Q: A tyrosine on a short strand, with acidic residues for company, marks this site on a cysteine-rich CPCC domain-containing protein.

The target is: MEPDGNPASRELGFCPCCGYQSLPEDQPGSYEVCPVCDWMDDPVQFHNPAYVGDTNHVSLAEARENFGEHGACTPEAASDTRDPREDERRDPNWPYEG

The starting minibinder, of 92 residues, is: SNPRAEAVSSRLKDIRRLFVKARQDPGRKSEYMRRVEALAAEVEALLSGDQRALHPEMIQFLQDNLPGINKAIKEQFLARKRQLLAMIPAAD

The two are predicted to dock like this:
């Protein structure tokens, strides 16, 4: 089972899908959309990475794999994303590849 | 599985996402709002068919959310218009 996201990292603005500091500082479940990978911050998916539900088209676990392969949370979302800005650093403790 | 309900659900996911993006990224707001309108029209077309095939919980979800999305679109447009008008200096 994929481990939960890191709440402390999310609270500092790191996206749970791509790891870039592209979200406003908030508790998990803000429902903000990451501009780098297009992931919407759903609290159920944050705590249950295999769950799909009604917010994103894919689970958080699948979204992380898609980001590594396509640069977006789904292959279809790649046309709606942008590269991280210079001030959007990646979580130094980011445990996922890609 | 119900393909029509899935098609509606998929479009509502995209509508929600686009509405958030329009607030986050004002430079592309007009693009996002046009995409929301197109998706809302597709949802309305899907709803004009035989609704007995739709799961009752999905029908309730659409009824609860579709008017709110349309209202939010109108309010955002009006807020932008008021903002632009307030930037014009008074002549007198």
């Amino acid at each position: 089972m994929e481990p939960d996201g890191n709440p402390a990292s999310r609270e500092l603005g790191f996206c749970p899908c791509c790891g870039y500091q592209s979200l406003p500082e908030d508790q998990p479940g803000s429902y903000e959309v990451c501009p780098v990978c297009d992931w919407m911050d759903d609290p159920v998916q944050f705590h249950n990475p295999a769950y799909v539900g009604d917010t994103n088209h894919v689970s958080l676990a699948e979204a992380r794999e898609n980001f590594g392969e396509h640069g977006a949370c789904t292959p279809e979302a790649a046309s709606d994303t942008r590269d991280p800005r210079e001030d959007e650093r990646r979580d130094p403790n980011w445990p996922y590849e890609g | 599985s119900n393909p029509r309900a899935e098609a509606v659900s998929s479009r509502l996911k995209d509508i929600r996402r686009l509405f958030v993006k329009a607030r986050q990224d004002p430079g592309r707001k007009s693009e996002y709002m046009r995409r929301v309108e197109a998706l809302a029209a597709e949802v309305e077309a899907l709803l004009s068919g035989d609704q007995r095939a739709l799961h009752p919980e999905m029908i309730q979800f659409l009824q609860d959310n579709l008017p709110g999305i349309n209202k939010a679109i109108k309010e955002q447009f009006l807020a932008r218009k008021r903002q632009l008008l307030a930037m014009i200096p008074a002549a007198d």

How do they meet?

A: All structures and outcomes here come from computational prediction, not from measurement. Binder helix 1 supplies most of the starting interface. Its K13 and D14 meet the target loop from G53 to H57, while its R17, V20, K21, R23 and Q24 face the strands bearing target E32, V33, D38 and M40. From helix 2, binder R35 reaches target D80. This design is the current lead until a candidate improves on it.

Q: What does the swap R17E do in binder helix 1?

A: Predicted binding is greatly reduced. Binder R17 forms a salt bridge with target D38, hydrogen-bonds to that residue's backbone and to target N56, and rests against target M40. With glutamate, the model cannot place the binder reliably. A likely reason is that a negative charge now faces the aspartate.

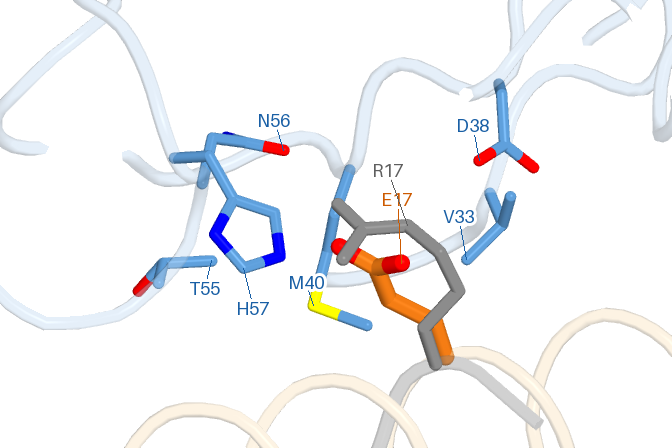
R17E is overlaid on the earlier pose, with the old side chain gray, the new one orange, and target residues including D38, M40 and N56 blue. Each close-up shows one of several predicted models, with close polar atoms joined by dashes; the description keeps to bonds found in a majority of the models.

Q: And R35E, in helix 2?

A: This candidate is a far poorer predicted binder. The arginine's salt bridge to target D80 disappears, the glutamate finds no lasting partner, and the binder sits differently. Repulsion between the acids may be responsible.

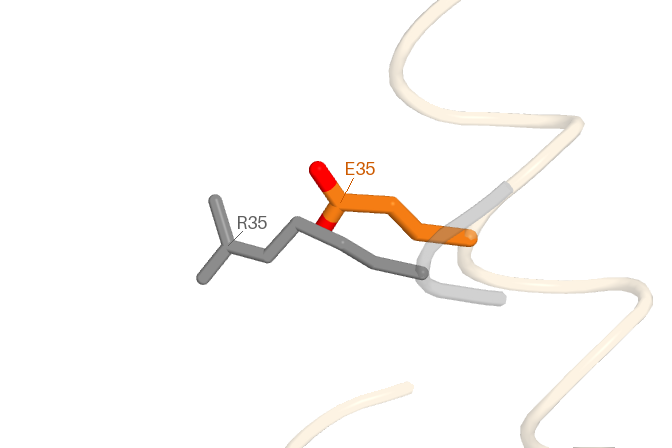
R35E is shown with the old binder overlaid on the new pose and no target residue near enough to draw.

Q: How does K21L fare in helix 1?

A: Computed binding goes down sharply. Binder K21 lies against target V33 and pairs its charge with target D38, whereas the leucine candidate has no trustworthy pose. Leucine could suit a valine neighbour but cannot form a salt bridge, which suggests that hydrophobic contact alone is insufficient here.

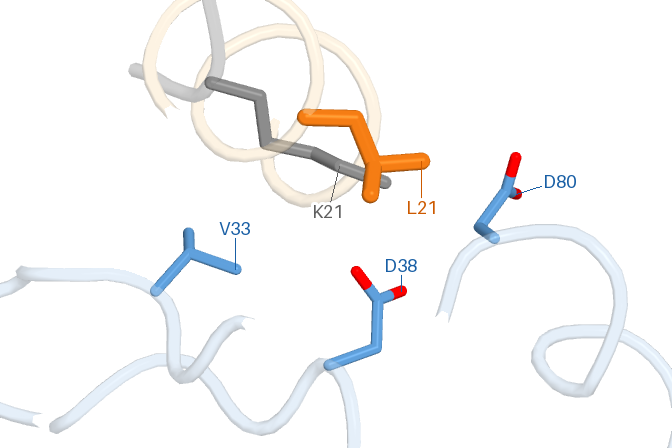
K21L is overlaid on the earlier pose beside target V33, D38 and D80.

Q: What about K21R at the same position?

A: Predicted binding is essentially unchanged, so lysine stays. Arginine keeps the contact with target V33 and the salt bridge to target D38, adding a hydrogen bond to the backbone of target D80 without evident benefit. Either long, positive side chain seems to serve.

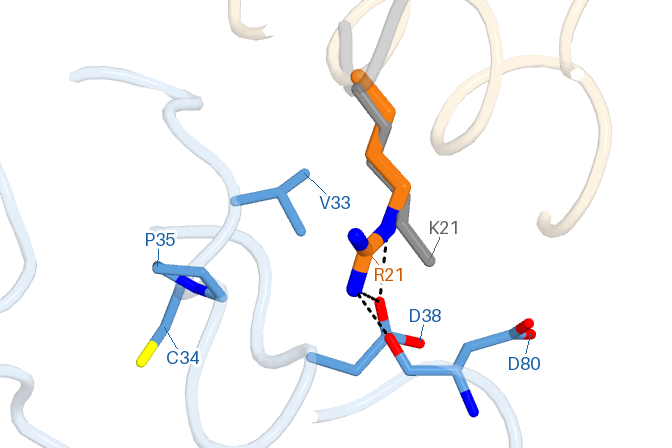
K21R appears with target residues including V33, D38 and D80.

Q: What happens with K74T, in helix 4?

A: It gives a better predicted binder, which becomes the current lead. The lysine has no persistent contact with the target, but threonine settles against target Y31. Its short, branched side chain plausibly offers the aromatic ring a firmer surface than a flexible lysine does.

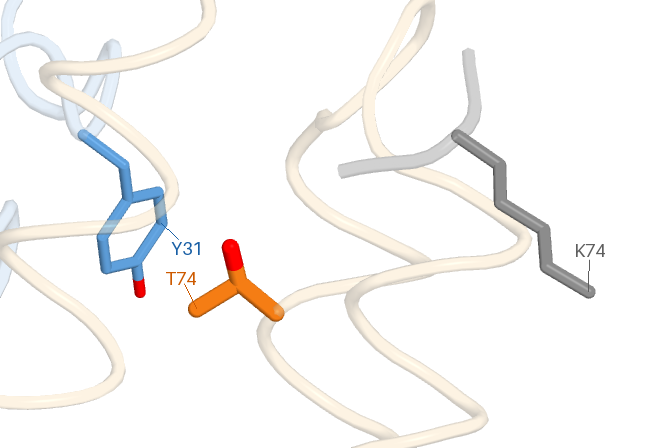
K74T is shown beside target Y31, with the old binder overlaid on the new pose.

Q: With T74 carried forward, what does S30P do in helix 2?

A: The swap is predicted to be deleterious. Neither serine nor proline holds a contact with the target, so the interface offers no explanation. Proline may disturb the local helix backbone.

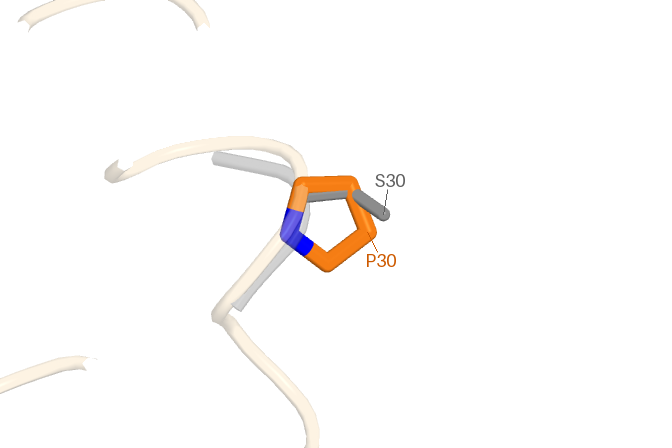
S30P is shown with no target residue close enough to draw.

Q: How about R16P in helix 1 together with K81R in helix 4?

A: Computed binding goes up, and both swaps join the current lead. In the K74T design, binder R16 touches target Y31 and M40 and hydrogen-bonds to target T55; proline gives all of that up. Binder K81 hydrogen-bonds to the backbone of target D54, whereas arginine lies against that aspartate and forms a salt bridge with it.

Elsewhere, binder R17 and K71 gain hydrogen bonds to the backbones of target T55 and G29, respectively, and binder E75 meets target Y31. The new charge pair may help, as may a subtle resettling of the helices, but neither swap can be credited alone.

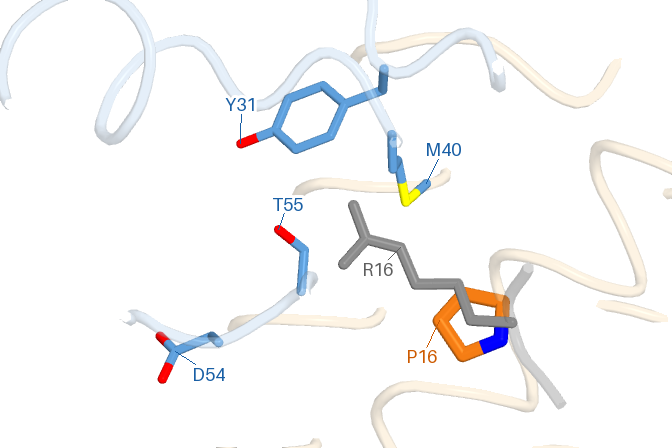
R16P appears with target Y31, M40, D54 and T55.

Q: What follows from K13Y, in helix 1?

A: The candidate is much less likely to bind, by the model. Binder K13 hydrogen-bonds to the backbones of target G53 and N56 while lying along target D54, T55 and H57. Tyrosine stays against this loop and keeps the G53 bond, but loses the N56 bond and the T55 contact. Binder Q24 also stops nestling against target V33. Lysine's amino group can serve several backbone carbonyls at once, which probably suits this loop better than a hydroxyl does.

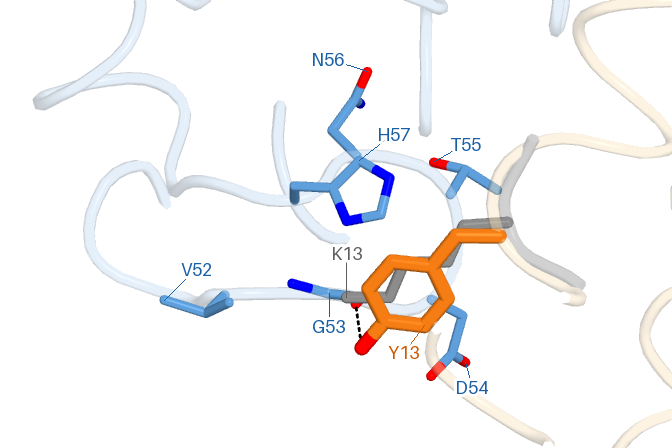
K13Y is shown against the target loop from V52 to H57.

Q: And R23A in helix 1, paired with L78E in helix 4?

A: Predicted binding is strongly reduced. Binder R23 loses its salt bridge to target E32, and binder L78 its fit against target Y31, D54 and T55; neither replacement engages the target. Binder K13 and R17 also let go of target T55, and binder K71 of target G29. The missing charge pair, the new acid near an aspartate, or both could be to blame.

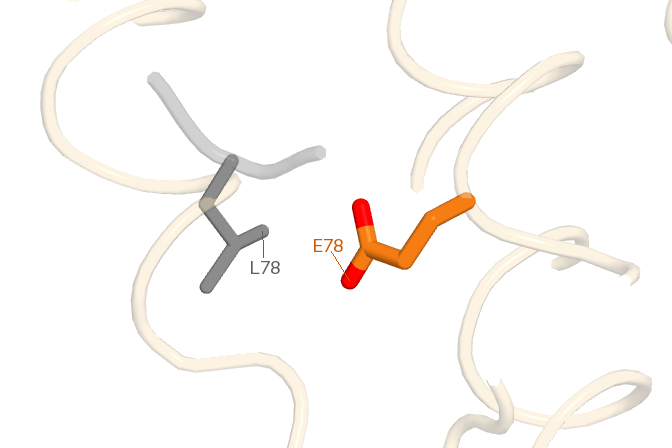
L78E is shown with the old binder overlaid on the new pose and no target residue within drawing range.

Q: What if K13Y comes with R81E?

A: That makes a poorer predicted binder than the current lead. Tyrosine again keeps the backbone bond to target G53 and loses the one to target N56. Glutamate only grazes target D54, where arginine makes a salt bridge. The drop is smaller than with K13Y alone, which the contacts do not explain, so this pair does not establish that R81E is itself harmful.

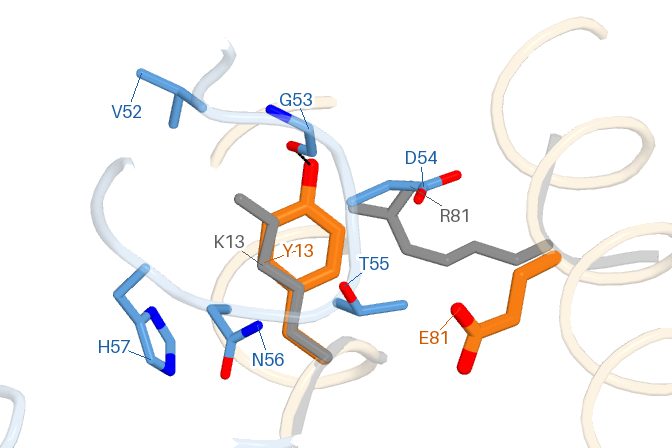
K13Y and R81E appear with target residues V52 through H57.

Q: How do K13N and Q24W, both in helix 1, turn out?

A: Computed binding goes down. Asparagine touches target D54 and T55 but lacks lysine's backbone hydrogen bonds, perhaps for want of reach. Binder Q24 hydrogen-bonds to target E32 and the backbone of target V33, while tryptophan simply leans on target V33 and P35. Binder R82 loses a salt bridge to target D54. Gains elsewhere, including a bridge from binder K21 to target D80, apparently do not compensate, and the cost cannot be divided between the swaps.

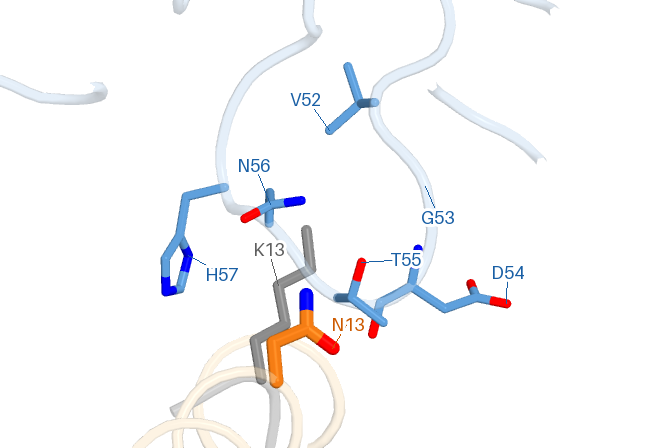
K13N is shown with target residues including G53, D54, T55 and N56.

Q: What about E75L with R81D, both in helix 4?

A: The pair is predicted to be deleterious. Leucine rests on target Y31, as the glutamate does, but aspartate abandons the arginine's salt bridge and contact with target D54. Binder K71 loses its bond to target G29, and binder L78 slips off target T55. Charge reversal is a plausible cause, although E75L may contribute.

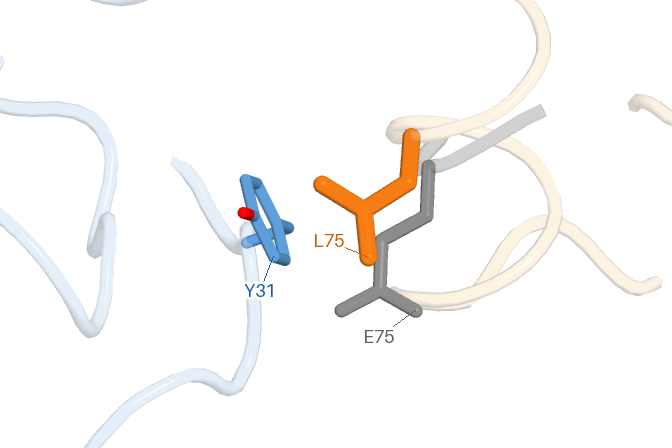
E75L appears beside target Y31.

Q: What does R35K do?

A: It is predicted to be neutral and is not carried forward. Lysine does not keep the salt bridge to target D80, but binder K21 and R28 each take up that acid. Their help may offset this loss, along with lost contacts between binder R17 and target T55 and between binder Q24 and target V33. Set beside R35E, this suggests that positive charge in the area matters more than one particular pairing.

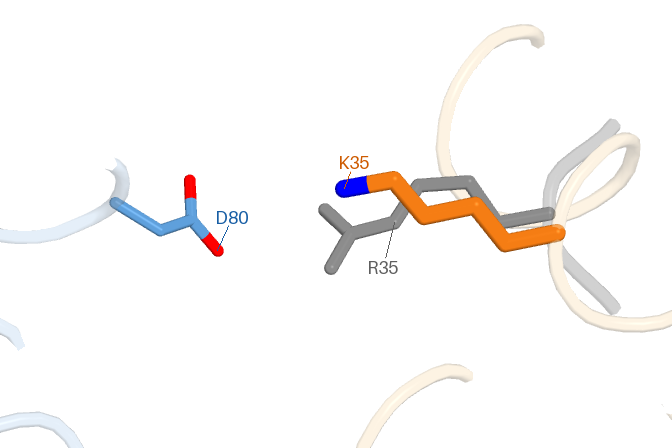
R35K appears with target D80.

Q: And K21W combined with R35Y?

A: The model finds this candidate far less likely to bind and settles on no dependable pose. Aromatic rings replace the positive side chains that pair with target D38 and D80, and tryptophan may also crowd target V33. Lost charge would fit the K21L result, though the effects cannot be separated here.

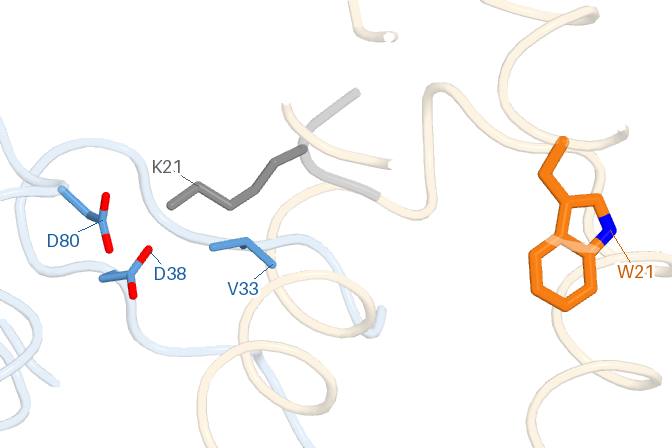
K21W is overlaid on the earlier pose near target V33, D38 and D80.

Q: How does R17K compare?

A: Predicted binding is about the same, and arginine stays. In the current lead, binder R17 hydrogen-bonds to target N56 and the backbones of target D38 and T55, and touches target M40. Lysine keeps the D38 backbone bond and M40 contact, trading the other bonds for a salt bridge to target D38 and contact with target V33. Binder K71 and L78 lose their links to target G29 and T55, respectively. Given R17E, positive charge looks like the main requirement.

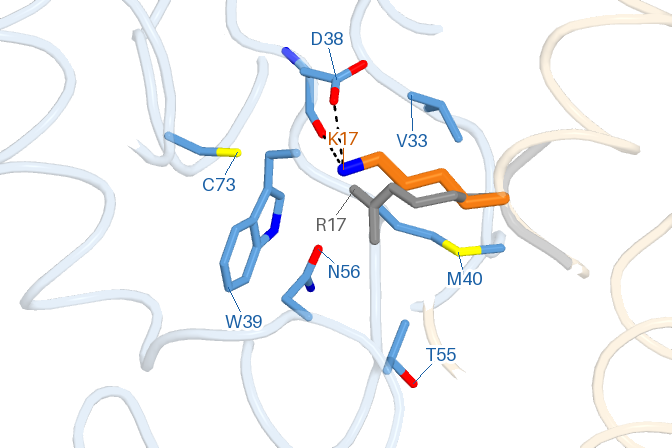
R17K is shown among target residues including V33, D38, M40 and T55.

Q: What comes of D14N with R23W, both in helix 1?

A: Computed binding goes down steeply. Asparagine preserves the aspartate's hydrogen bond to target H57, but tryptophan merely brushes target E32, with the salt bridge gone. Binder K71 and L78 again part from target G29 and T55. Suspicion falls on losing binder R23, although removing the charge of binder D14 could matter too.

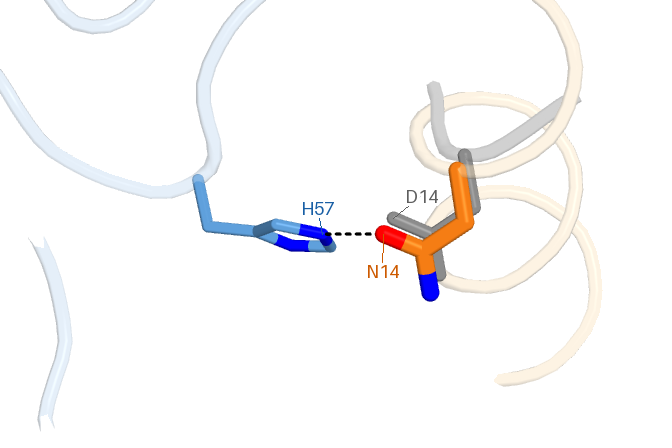
D14N appears beside target H57.

Q: And Q24Y alongside L78V?

A: Predicted binding is reduced. Tyrosine stays against target V33 without glutamine's hydrogen bonds to that backbone and to target E32. Valine, shorter than leucine, still reaches target D54 but not target Y31 or T55. Either loss could explain the decline, which comes despite a new salt bridge from binder R28 to target D80.

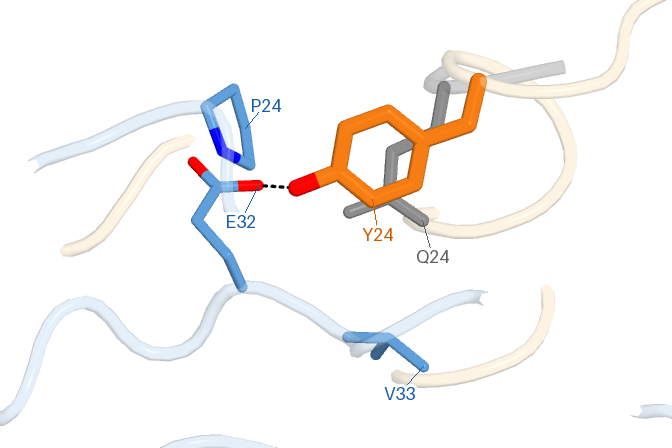
Q24Y is shown with target P24, E32 and V33.

Q: What does P56R do, in binder helix 3?

A: It is predicted to be beneficial and enters the current lead. Neither side chain makes a sustained target contact. Elsewhere, binder R17 gains contact with target V33 and binder K71 loses its bond to target G29, which hardly accounts for the result. Replacing proline might steady the helix, or the added positive charge might favor this acidic target from a distance.

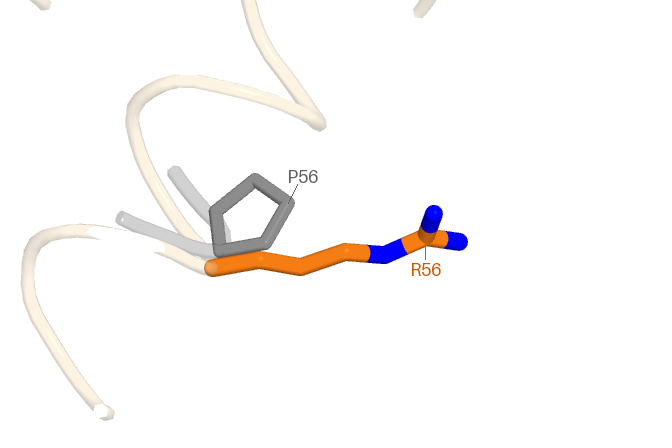
P56R is shown with no target residue near enough to include.

Q: How does K13Y fare with L78Y?

A: The result is a much poorer predicted binder. Binder Y13 lies along the target loop but again lacks the backbone bond to target N56. Binder Y78 keeps leucine's contacts with target Y31 and T55 and adds target D54. The outcome resembles that of K13Y alone, so the broader contact offers no evident rescue.

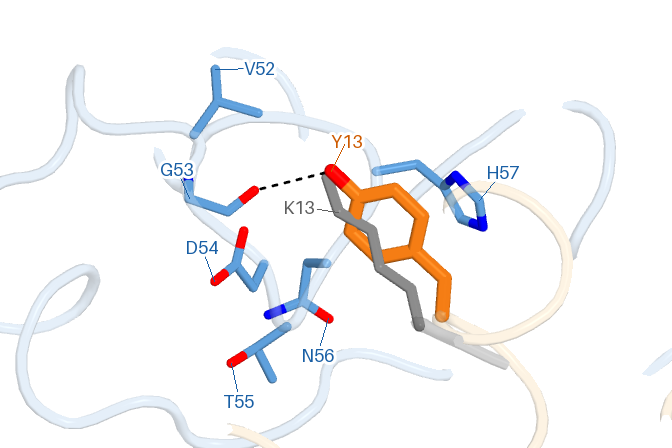
K13Y appears with the target stretch from V52 to H57.

Q: Which design comes out best overall?

A: The one carrying R16P, P56R, K74T and K81R. It is a far better predicted binder than the start, with a confidently modelled interface.

Its sequence is: SNPRAEAVSSRLKDIPRLFVKARQDPGRKSEYMRRVEALAAEVEALLSGDQRALHREMIQFLQDNLPGINKAITEQFLARRRQLLAMIPAAD

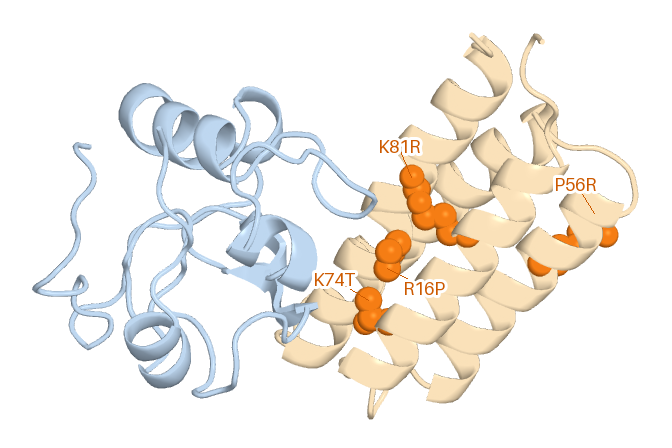
The whole final complex shows the target in pale blue, the binder in pale orange, and the side chains changed from the start as orange spheres.

Q: So what does this target want from a binder?

A: The predictions favor positive side chains facing its acids. On binder helix 1, that means arginine or lysine at positions 17 and 21 near target D38, and probably R23 against target E32, though that position changes only in paired swaps. Binder position 35, near target D80, also accepts either.

They also favor hydrogen bonds to the target backbone, most clearly from binder K13 to target G53 and N56. Binder Q24 bonds to target E32 and V33, while binder D14 and V20 meet target H57 and V33, respectively. On helix 4, binder T74 is preferred to lysine against target Y31, with binder K71, E75 and L78 around the same ring and binder R81 paired with target D54. Support for binder Q24, L78 and R81 comes from combined swaps.

The predictions argue against acids at binder positions 17 and 35, leucine at 21, tyrosine at 13 and proline at 30. More broadly, they favor keeping the charged and hydrogen-bonding side chains of helix 1 over trading them for aromatic bulk.